User: What chemical problem does this site on carbamate kinase from Enterobacteriaceae pose for a binder?

Expert: It combines a strand, whose backbone offers hydrogen bonds, with helices bearing both greasy and charged side chains. A binder must cover the nonpolar surface while giving partners to the polar groups it takes away from water. All structures and outcomes here are computed predictions, not measurements.

User: Here is the target: MIDKDLAAALLAEQINADGLVILTDADAVYENWGTPQQRAIRHATPDELAPFAKADGSMGPKVTAVSGYVRSRSKPAWIGALSRIEETLAGEAGTCISL

The starting design, a 78-residue minibinder, is: MKVRLFAFYQKKLKRYFLLLQPVDNPNTIIIVKISKTKEEFLKNAEEAKRLLGDQIVEDGEPISPDGFKSRVFFVDIN

Backbone model:
């Protein structure tokens, strides 16, 4: 079995990386997704994102990967869109995950 | 594992980001090092090149998993 997110996280660990970004079509993790009250999460801890790791769809595995990295390395991670990567790393888009 | 190595300067943060994208997993960007000065950035980039060696297949623009819709400003890492 090849788990791409796990392999990337292992490389990040081996080189003592300063962080990890998981790219997705969505531009952030959203609370209340699919409702009129949906709102992008700019920052959260792994514990705060735990409910999203269990959600159906493609976001769950991504939340799981970044949360594992953050807990293991005590370094930040991000979920976002490549087209918004500058804003995401600045905290103006995407979701930043840190302890 | 083969990787693309690239970088950009984030003006708001006043930081240089040295980044990797695995060829086989373009969904993931690894932030190798965040540097405060160009001097630190160049030293960190040289160290990364030395550690990764032949794993680096190209510098430049990252590839999005479902297509690239916009450009990121990249700095020269040489």
């Amino acid at each position: 079995m090849i788990d791409k997110d796990l392999a990337a996280a292992l490389l990040a660990e081996q080189i003592n990386a300063d962080g990890l970004v998981i790219l997705t079509d969505a531009d952030a993790v959203y609370e209340n997704w699919g409702t009129p009250q949906q709102r992008a999460i700019r920052h959260a801890t792994p514990d705060e994102l735990a409910p999203f790791a269990k959600a159906d769809g493609s976001m769950g595995p991504k939340v799981t990967a970044v949360s594992g990295y953050v807990r293991s390395r005590s370094k930040p991670a991000w979920i976002g869109a490549l087209s918004r990567i500058e804003e995401t790393l600045a905290g103006e888009a995407g979701t930043c995950i840190s302890l | 594992m083969k990787v693309r190595l690239f970088a950009f300067y984030q003006k708001k943060l006043k930081r240089y980001f040295l980044l990797l994208q695995p060829v086989d997993n373009p969904n993931t960007i690894i932030i190798v090092k965040i540097s405060k000065t160009k001097e630190e950035f160049l030293k960190n980039a040289e160290e990364a090149k030395r550690l990764l060696g032949d794993q680096i297949v190209e510098d430049g623009e990252p590839i999005s998993p479902d297509g690239f819709k916009s450009r990121v400003f990249f700095v020269d890492i040489n």

How do they meet?

Expert: The binder's third strand pairs with the target strand running from D18 to L23, while nearby side chains reach the flanking helices. Changes always name binder residues, and each variant is compared with the reference, the best design so far.

User: What does K12L/I29L do?

Expert: Binder K12, in a loop, forms a salt bridge with target E92. I29, in the pairing strand, has backbone hydrogen bonding to target V21 and packs against V21 and L23. The variant ranks better and becomes the reference, carrying both changes forward. L12 only grazes target A90, and L29 keeps just the backbone pairing. Elsewhere, binder N25 gains a hydrogen bond to target D5 and binder F68 meets target I85. A shifted fit may explain the gain, but neither change can be credited alone.

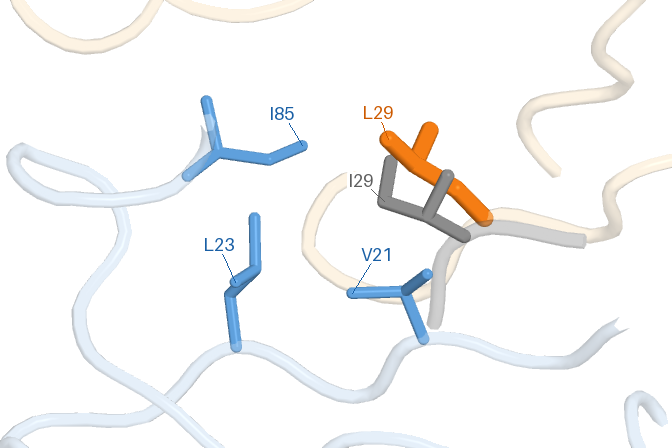
I29L beside target V21, L23 and I85, with the old side chain gray, the new one orange and target residues blue. In every panel, a dashed line is a polar contact in that particular model; only those that persist from model to model count as bonds in the text.

User: And N27I/L29P/R71A?

Expert: Binder N27 and L29 pair with the backbone of target L23 and V21, while loop residue R71 contacts target E86 and forms a salt bridge with E92. This ranks far worse, and no reliable binding arrangement is predicted. Proline lacks a backbone NH and probably disrupts the pairing, though losing the arginine could also matter.

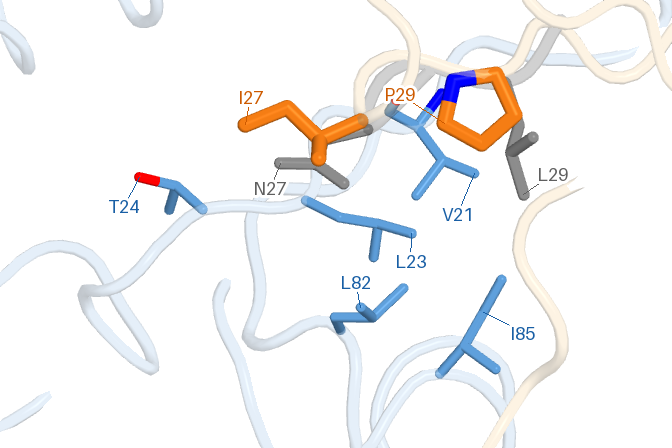
L29P and N27I near target V21, L23 and I85.

User: How about N25Y/I30V/I34A?

Expert: Binder N25, in a loop, hydrogen-bonds to target D5 and the K4 backbone. On the strand, I30 rests against target A8, L11 and A12, and I34 against D18. The result ranks worse. Y25 lies along the target helix without those hydrogen bonds, V30 reaches only A12, and A34 keeps only its backbone bond to D18. Both polar and nonpolar losses plausibly contribute.

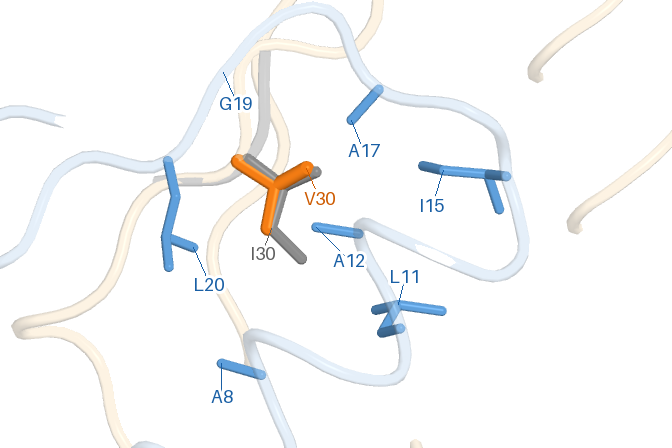
I30V facing target A8, L11 and A12.

User: What happens with N25Y/L29I/I31H?

Expert: Alongside binder N25 at target K4 and D5, and L29 at V21, this alters I31, which pairs with target D18 and G19 and packs on them, V21 and W78. It ranks far worse. Y25 again loses the hydrogen bonds, and although I29 reaches target L23 and I85, H31 loses V21. A polar ring probably suits that greasy patch poorly.

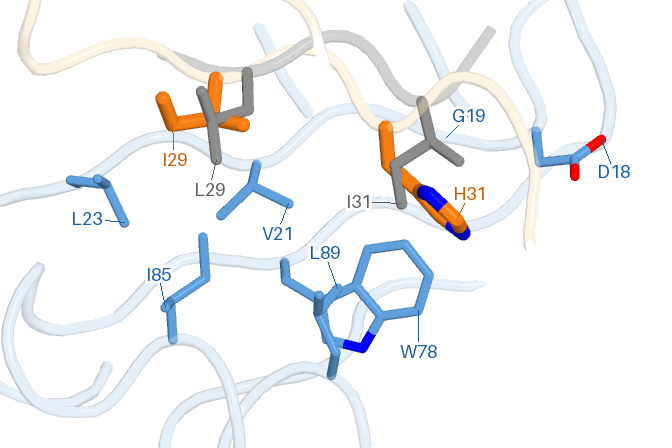
I31H and L29I with target G19, V21, L23 and W78.

User: What about P22G/I30V/I63V?

Expert: Binder P22 skims target A8, I30 covers A8, L11 and A12, and I63 has no lasting contact. The variant ranks worse. G22 and V63 make no stable contact, V30 again holds only A12, and binder V32 loses its pairing with target D18. Valine may be too short here, and glycine may loosen the binder's second strand.

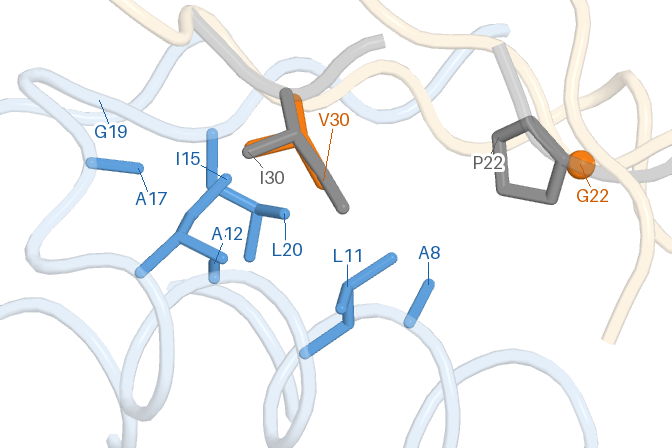
I30V and P22G near target A8, L11 and A12.

User: How does T28K/D66V fare?

Expert: Binder T28, on the pairing strand, hydrogen-bonds to target D5 and touches A8, while loop residue D66 brushes target S83. The pair ranks far worse. K28 gains a salt bridge with D5 and packing on target I22, and V66 loses contact. These contacts don't explain the drop, though partly burying a charge could be costly.

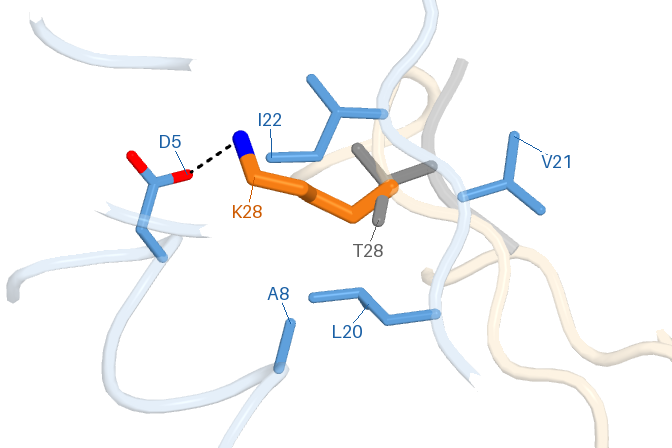
T28K beside target D5, A8 and I22.

User: And T28V/K69R?

Expert: Binder T28 contacts target D5 and A8, and loop residue K69 hydrogen-bonds to target S83 and E86. The ranking is about the same, so the reference stays. V28 keeps A8 without the D5 bond, and R69 has no persistent contact. Those hydrogen bonds seem dispensable, unless gains such as binder L29 touching target L23 offset them.

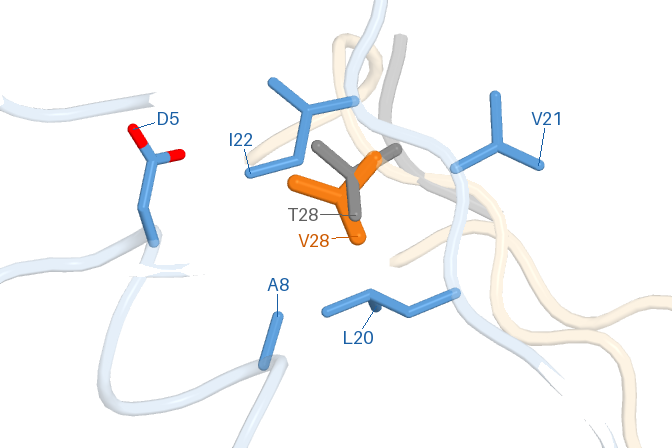
T28V beside target D5, A8 and I22.

User: What does I31A/I63T do?

Expert: Binder I31 covers target D18, G19, V21 and W78, whereas I63 makes no regular contact. This one ranks far worse. A31 preserves the backbone pairing but packs only on G19, and T63 just grazes target L82. A methyl group is probably too small to cover V21 and W78.

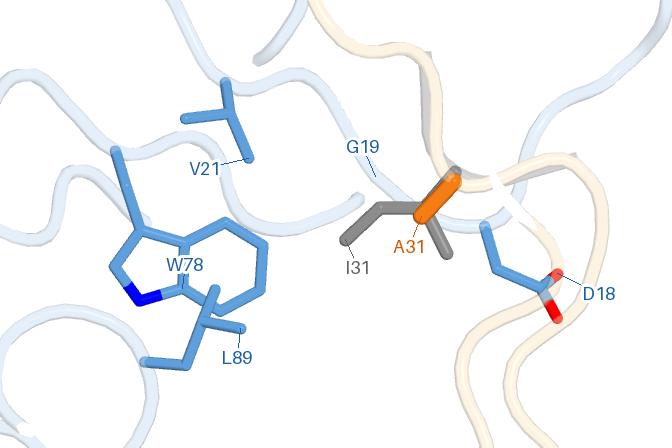
I31A facing target G19, V21 and W78.

User: What about N25R/L29G?

Expert: Binder N25 bonds to target K4 and D5, and L29 pairs with V21. Together the changes rank far worse. R25 retains K4 but loses the D5 bond, while G29 still pairs with V21. Glycine's flexibility may destabilize the strand, and arginine brings positive charge close to the target's lysine.

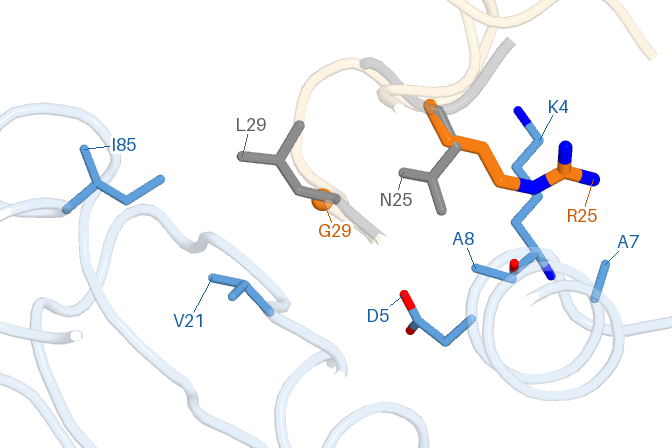
N25R and L29G with target K4, D5 and V21.

User: And N27I/I31S?

Expert: Binder N27 pairs with and leans on target L23, and I31 spans the patch around V21 and W78. The variant ranks far worse. I27 keeps the L23 contacts, but S31, like alanine, packs only on target G19. The uncovered nonpolar surface is the likelier cause, although binder N25 also loses its bond to target D5.

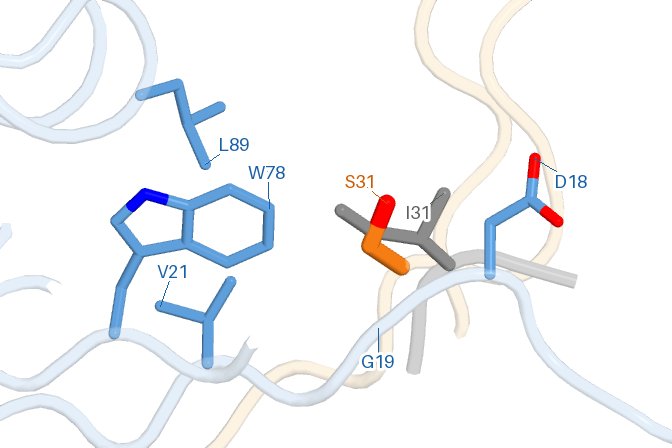
I31S facing target G19, V21 and W78.

User: How does N25G/I63L/K69E compare?

Expert: Binder N25 bonds to target K4 and D5, K69 to S83 and E86, and I63 has no steady partner. It ranks far worse. G25 scarcely reaches K4, and neither L63 nor E69 holds a contact. Losing the asparagine's bonds may hurt, as may placing a negative charge near target E86.

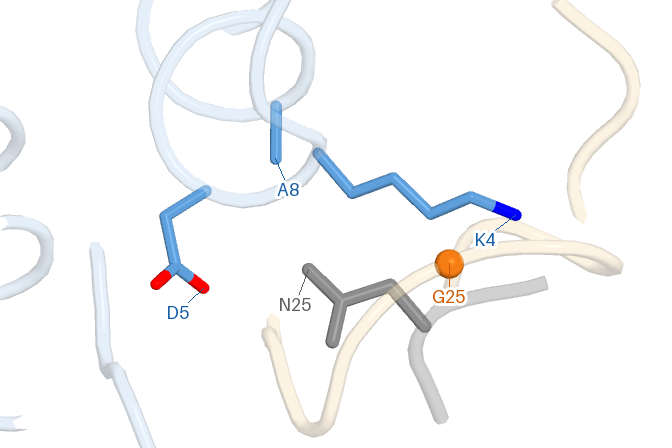
N25G near target K4, D5 and A8.

User: What of N25G/L29T/I63D?

Expert: The same binder N25 bonds are involved, along with L29's pairing to target V21 and the unengaged I63. This also ranks far worse. G25 only brushes target K4, T29 keeps the pairing, D63 makes no stable contact, and binder F68 leaves target I85. Besides the lost bonds, polar threonine may suit the greasy surroundings of V21 poorly.

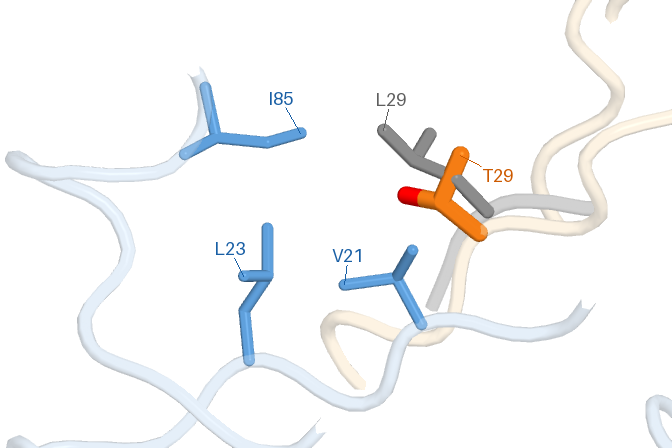
L29T beside target V21, L23 and I85.

User: And L20F/D24I/R71L?

Expert: Binder L20 lightly touches target L11 and I15, D24 skims K4, and R71 engages E86 and E92. The combination ranks far worse. F20 packs more fully on L11 and I15, but I24 and L71 lose contact. The added packing apparently cannot offset the losses, of which the arginine's salt bridge and hydrogen bond look the largest.

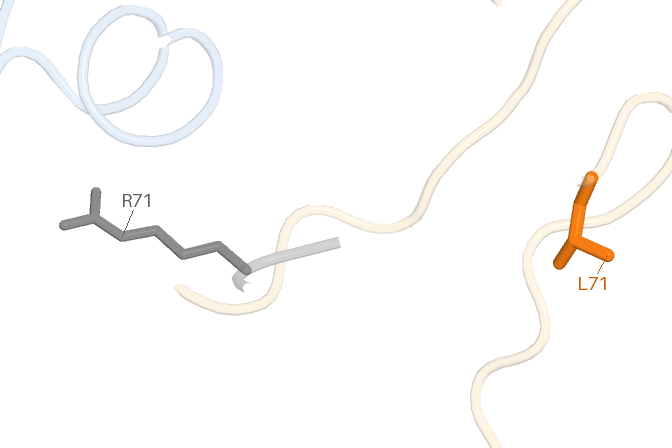
R71L, with the old binder laid onto the new pose and no target residue close enough to draw.

User: What happens with I30L/S64L/K69R?

Expert: Binder I30 sits on target A8, L11 and A12, S64 grazes L82, and K69 bonds to S83 and E86. The outcome is a far worse ranking. L30 trades A8 for target L20, L64 and R69 lack steady contacts, and binder I31 and I34 stop packing on target D18. Since K69R appeared earlier without a drop, suspicion falls on the others; leucine's different branching may unsettle the strand.

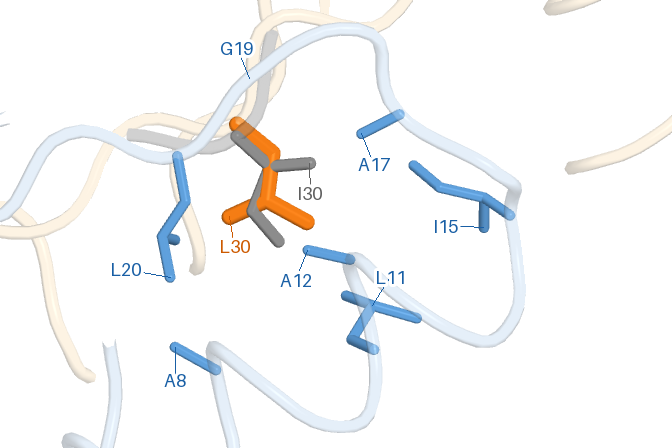
I30L among target A8, L11, A12 and L20.

User: And I30L/K33Y/R71F?

Expert: Binder I30 packs on the target's first helix, K33 forms a salt bridge with target D18, and R71 forms one with E92. This ranks far worse. L30 merely brushes target L20, Y33 hardly reaches D18, and F71 has no lasting contact. Lost helix packing and lost charge pairing could each be responsible.

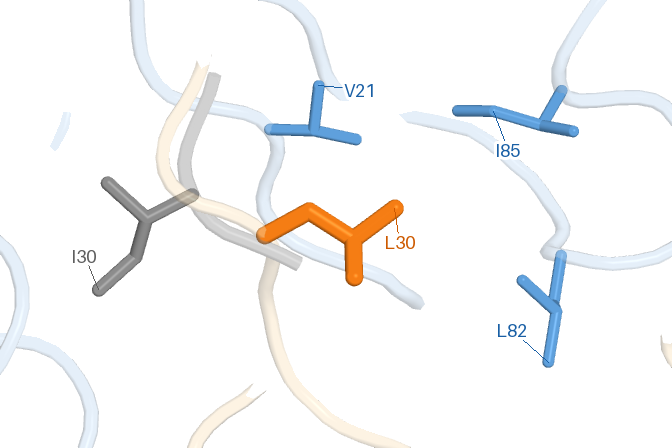
I30L, with the old binder laid onto the new pose and target V21, L82 and I85 drawn.

User: How about M1T/N25A/F68W?

Expert: Binder M1 touches target A7, N25 bonds to K4 and D5, and F68 rests on I85. The variant ranks worse. T1 and W68 lose their contacts, and A25 only skims K4. Alanine's side chain cannot hydrogen-bond, which may account for part of the decline.

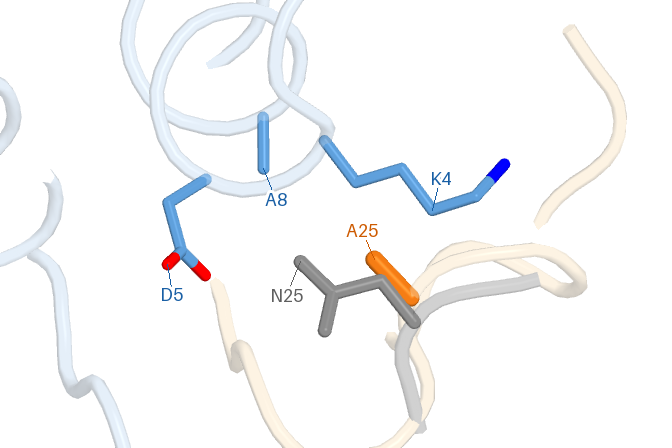
N25A near target K4, D5 and A8.

User: What does V32I/L51S/F68S do?

Expert: Binder V32 pairs with target D18 and packs on I15, as does L51 from the binder's helix, while F68 touches target I85. The ranking hardly moves, and the reference stays. I32 only grazes target I15 through D18, and both serines lose contact. Binder L29 now packs on target V21, L23 and I85, which may compensate, or the lost contacts may matter little.

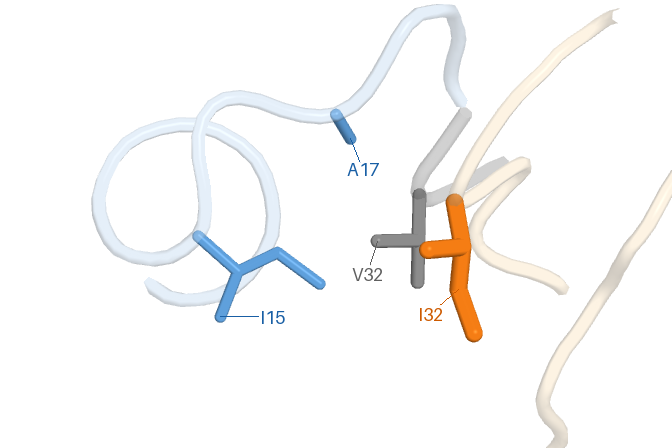
V32I beside target I15 and A17.

User: And A7G/Q10H/T28V?

Expert: Binder A7 and Q10, in the first strand, have no steady contacts in the reference, and T28 meets target D5 and A8. This ranks better and becomes the reference with all three changes. G7 remains unengaged, H10 hydrogen-bonds to the backbone of target E86, and V28 packs on target A8 and I22. Binder L13 also gains target L89, and binder V72 bonds to E86. Closer engagement of both helices is a plausible reason, though T28V brought no gain alongside K69R and no single change is isolated.

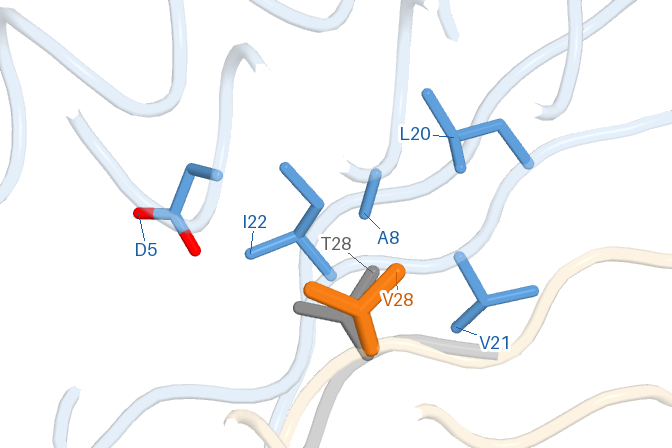
T28V with target D5, A8 and I22.

User: What about V32A/I63N?

Expert: In this reference, binder V32 pairs with target D18 and I63 packs on target L82. The variant ranks about level and is not adopted. A32 lightly touches target I15 through D18, N63 loses contact, and binder residues 69 to 71 lose backbone bonds to target E86. Both positions appear tolerant, though small gains elsewhere could mask a cost.

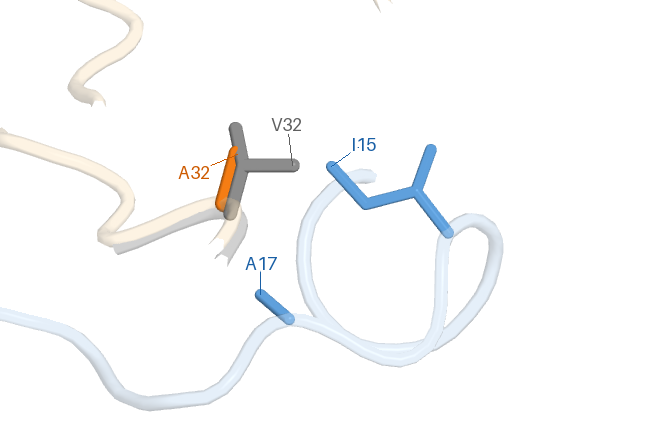
V32A beside target I15 and A17.

User: Which design comes out best overall?

Expert: The one carrying A7G/Q10H/K12L/T28V/I29L, which ranks far better than the start and has a confidently predicted interface: MKVRLFGFYHKLLKRYFLLLQPVDNPNVLIIVKISKTKEEFLKNAEEAKRLLGDQIVEDGEPISPDGFKSRVFFVDIN

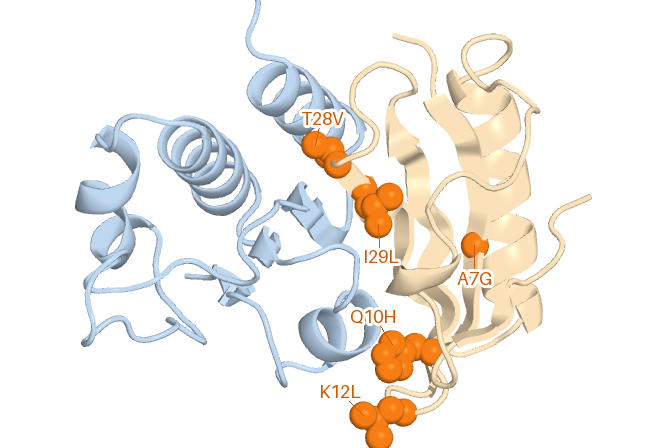
The whole final complex, with the target pale blue, the binder pale orange and side chains that differ from the start as orange spheres.

User: So what does this target want from a binder?

Expert: The predictions favor a strand paired along target D18 to L23, with nonpolar side chains on both faces. On the binder, that means isoleucine at 31 over target V21 and W78, isoleucine at 30 against L11 and A12, leucine at 29, and valine at 28 toward A8 and I22. They also favor polar partners around that core: binder N25 for target K4 and D5, binder R71 for target E86 and E92, and possibly binder H10 for the E86 backbone. Binder positions 32, 51 and 63 look more forgiving.

They disfavor small or polar residues at binder 31, valine or leucine at 30, proline, glycine or threonine at 29, lysine at 28, and replacing N25 or R71. Every variant combines changes, so these preferences are inferences, firmest where different substitutions at one position point the same way.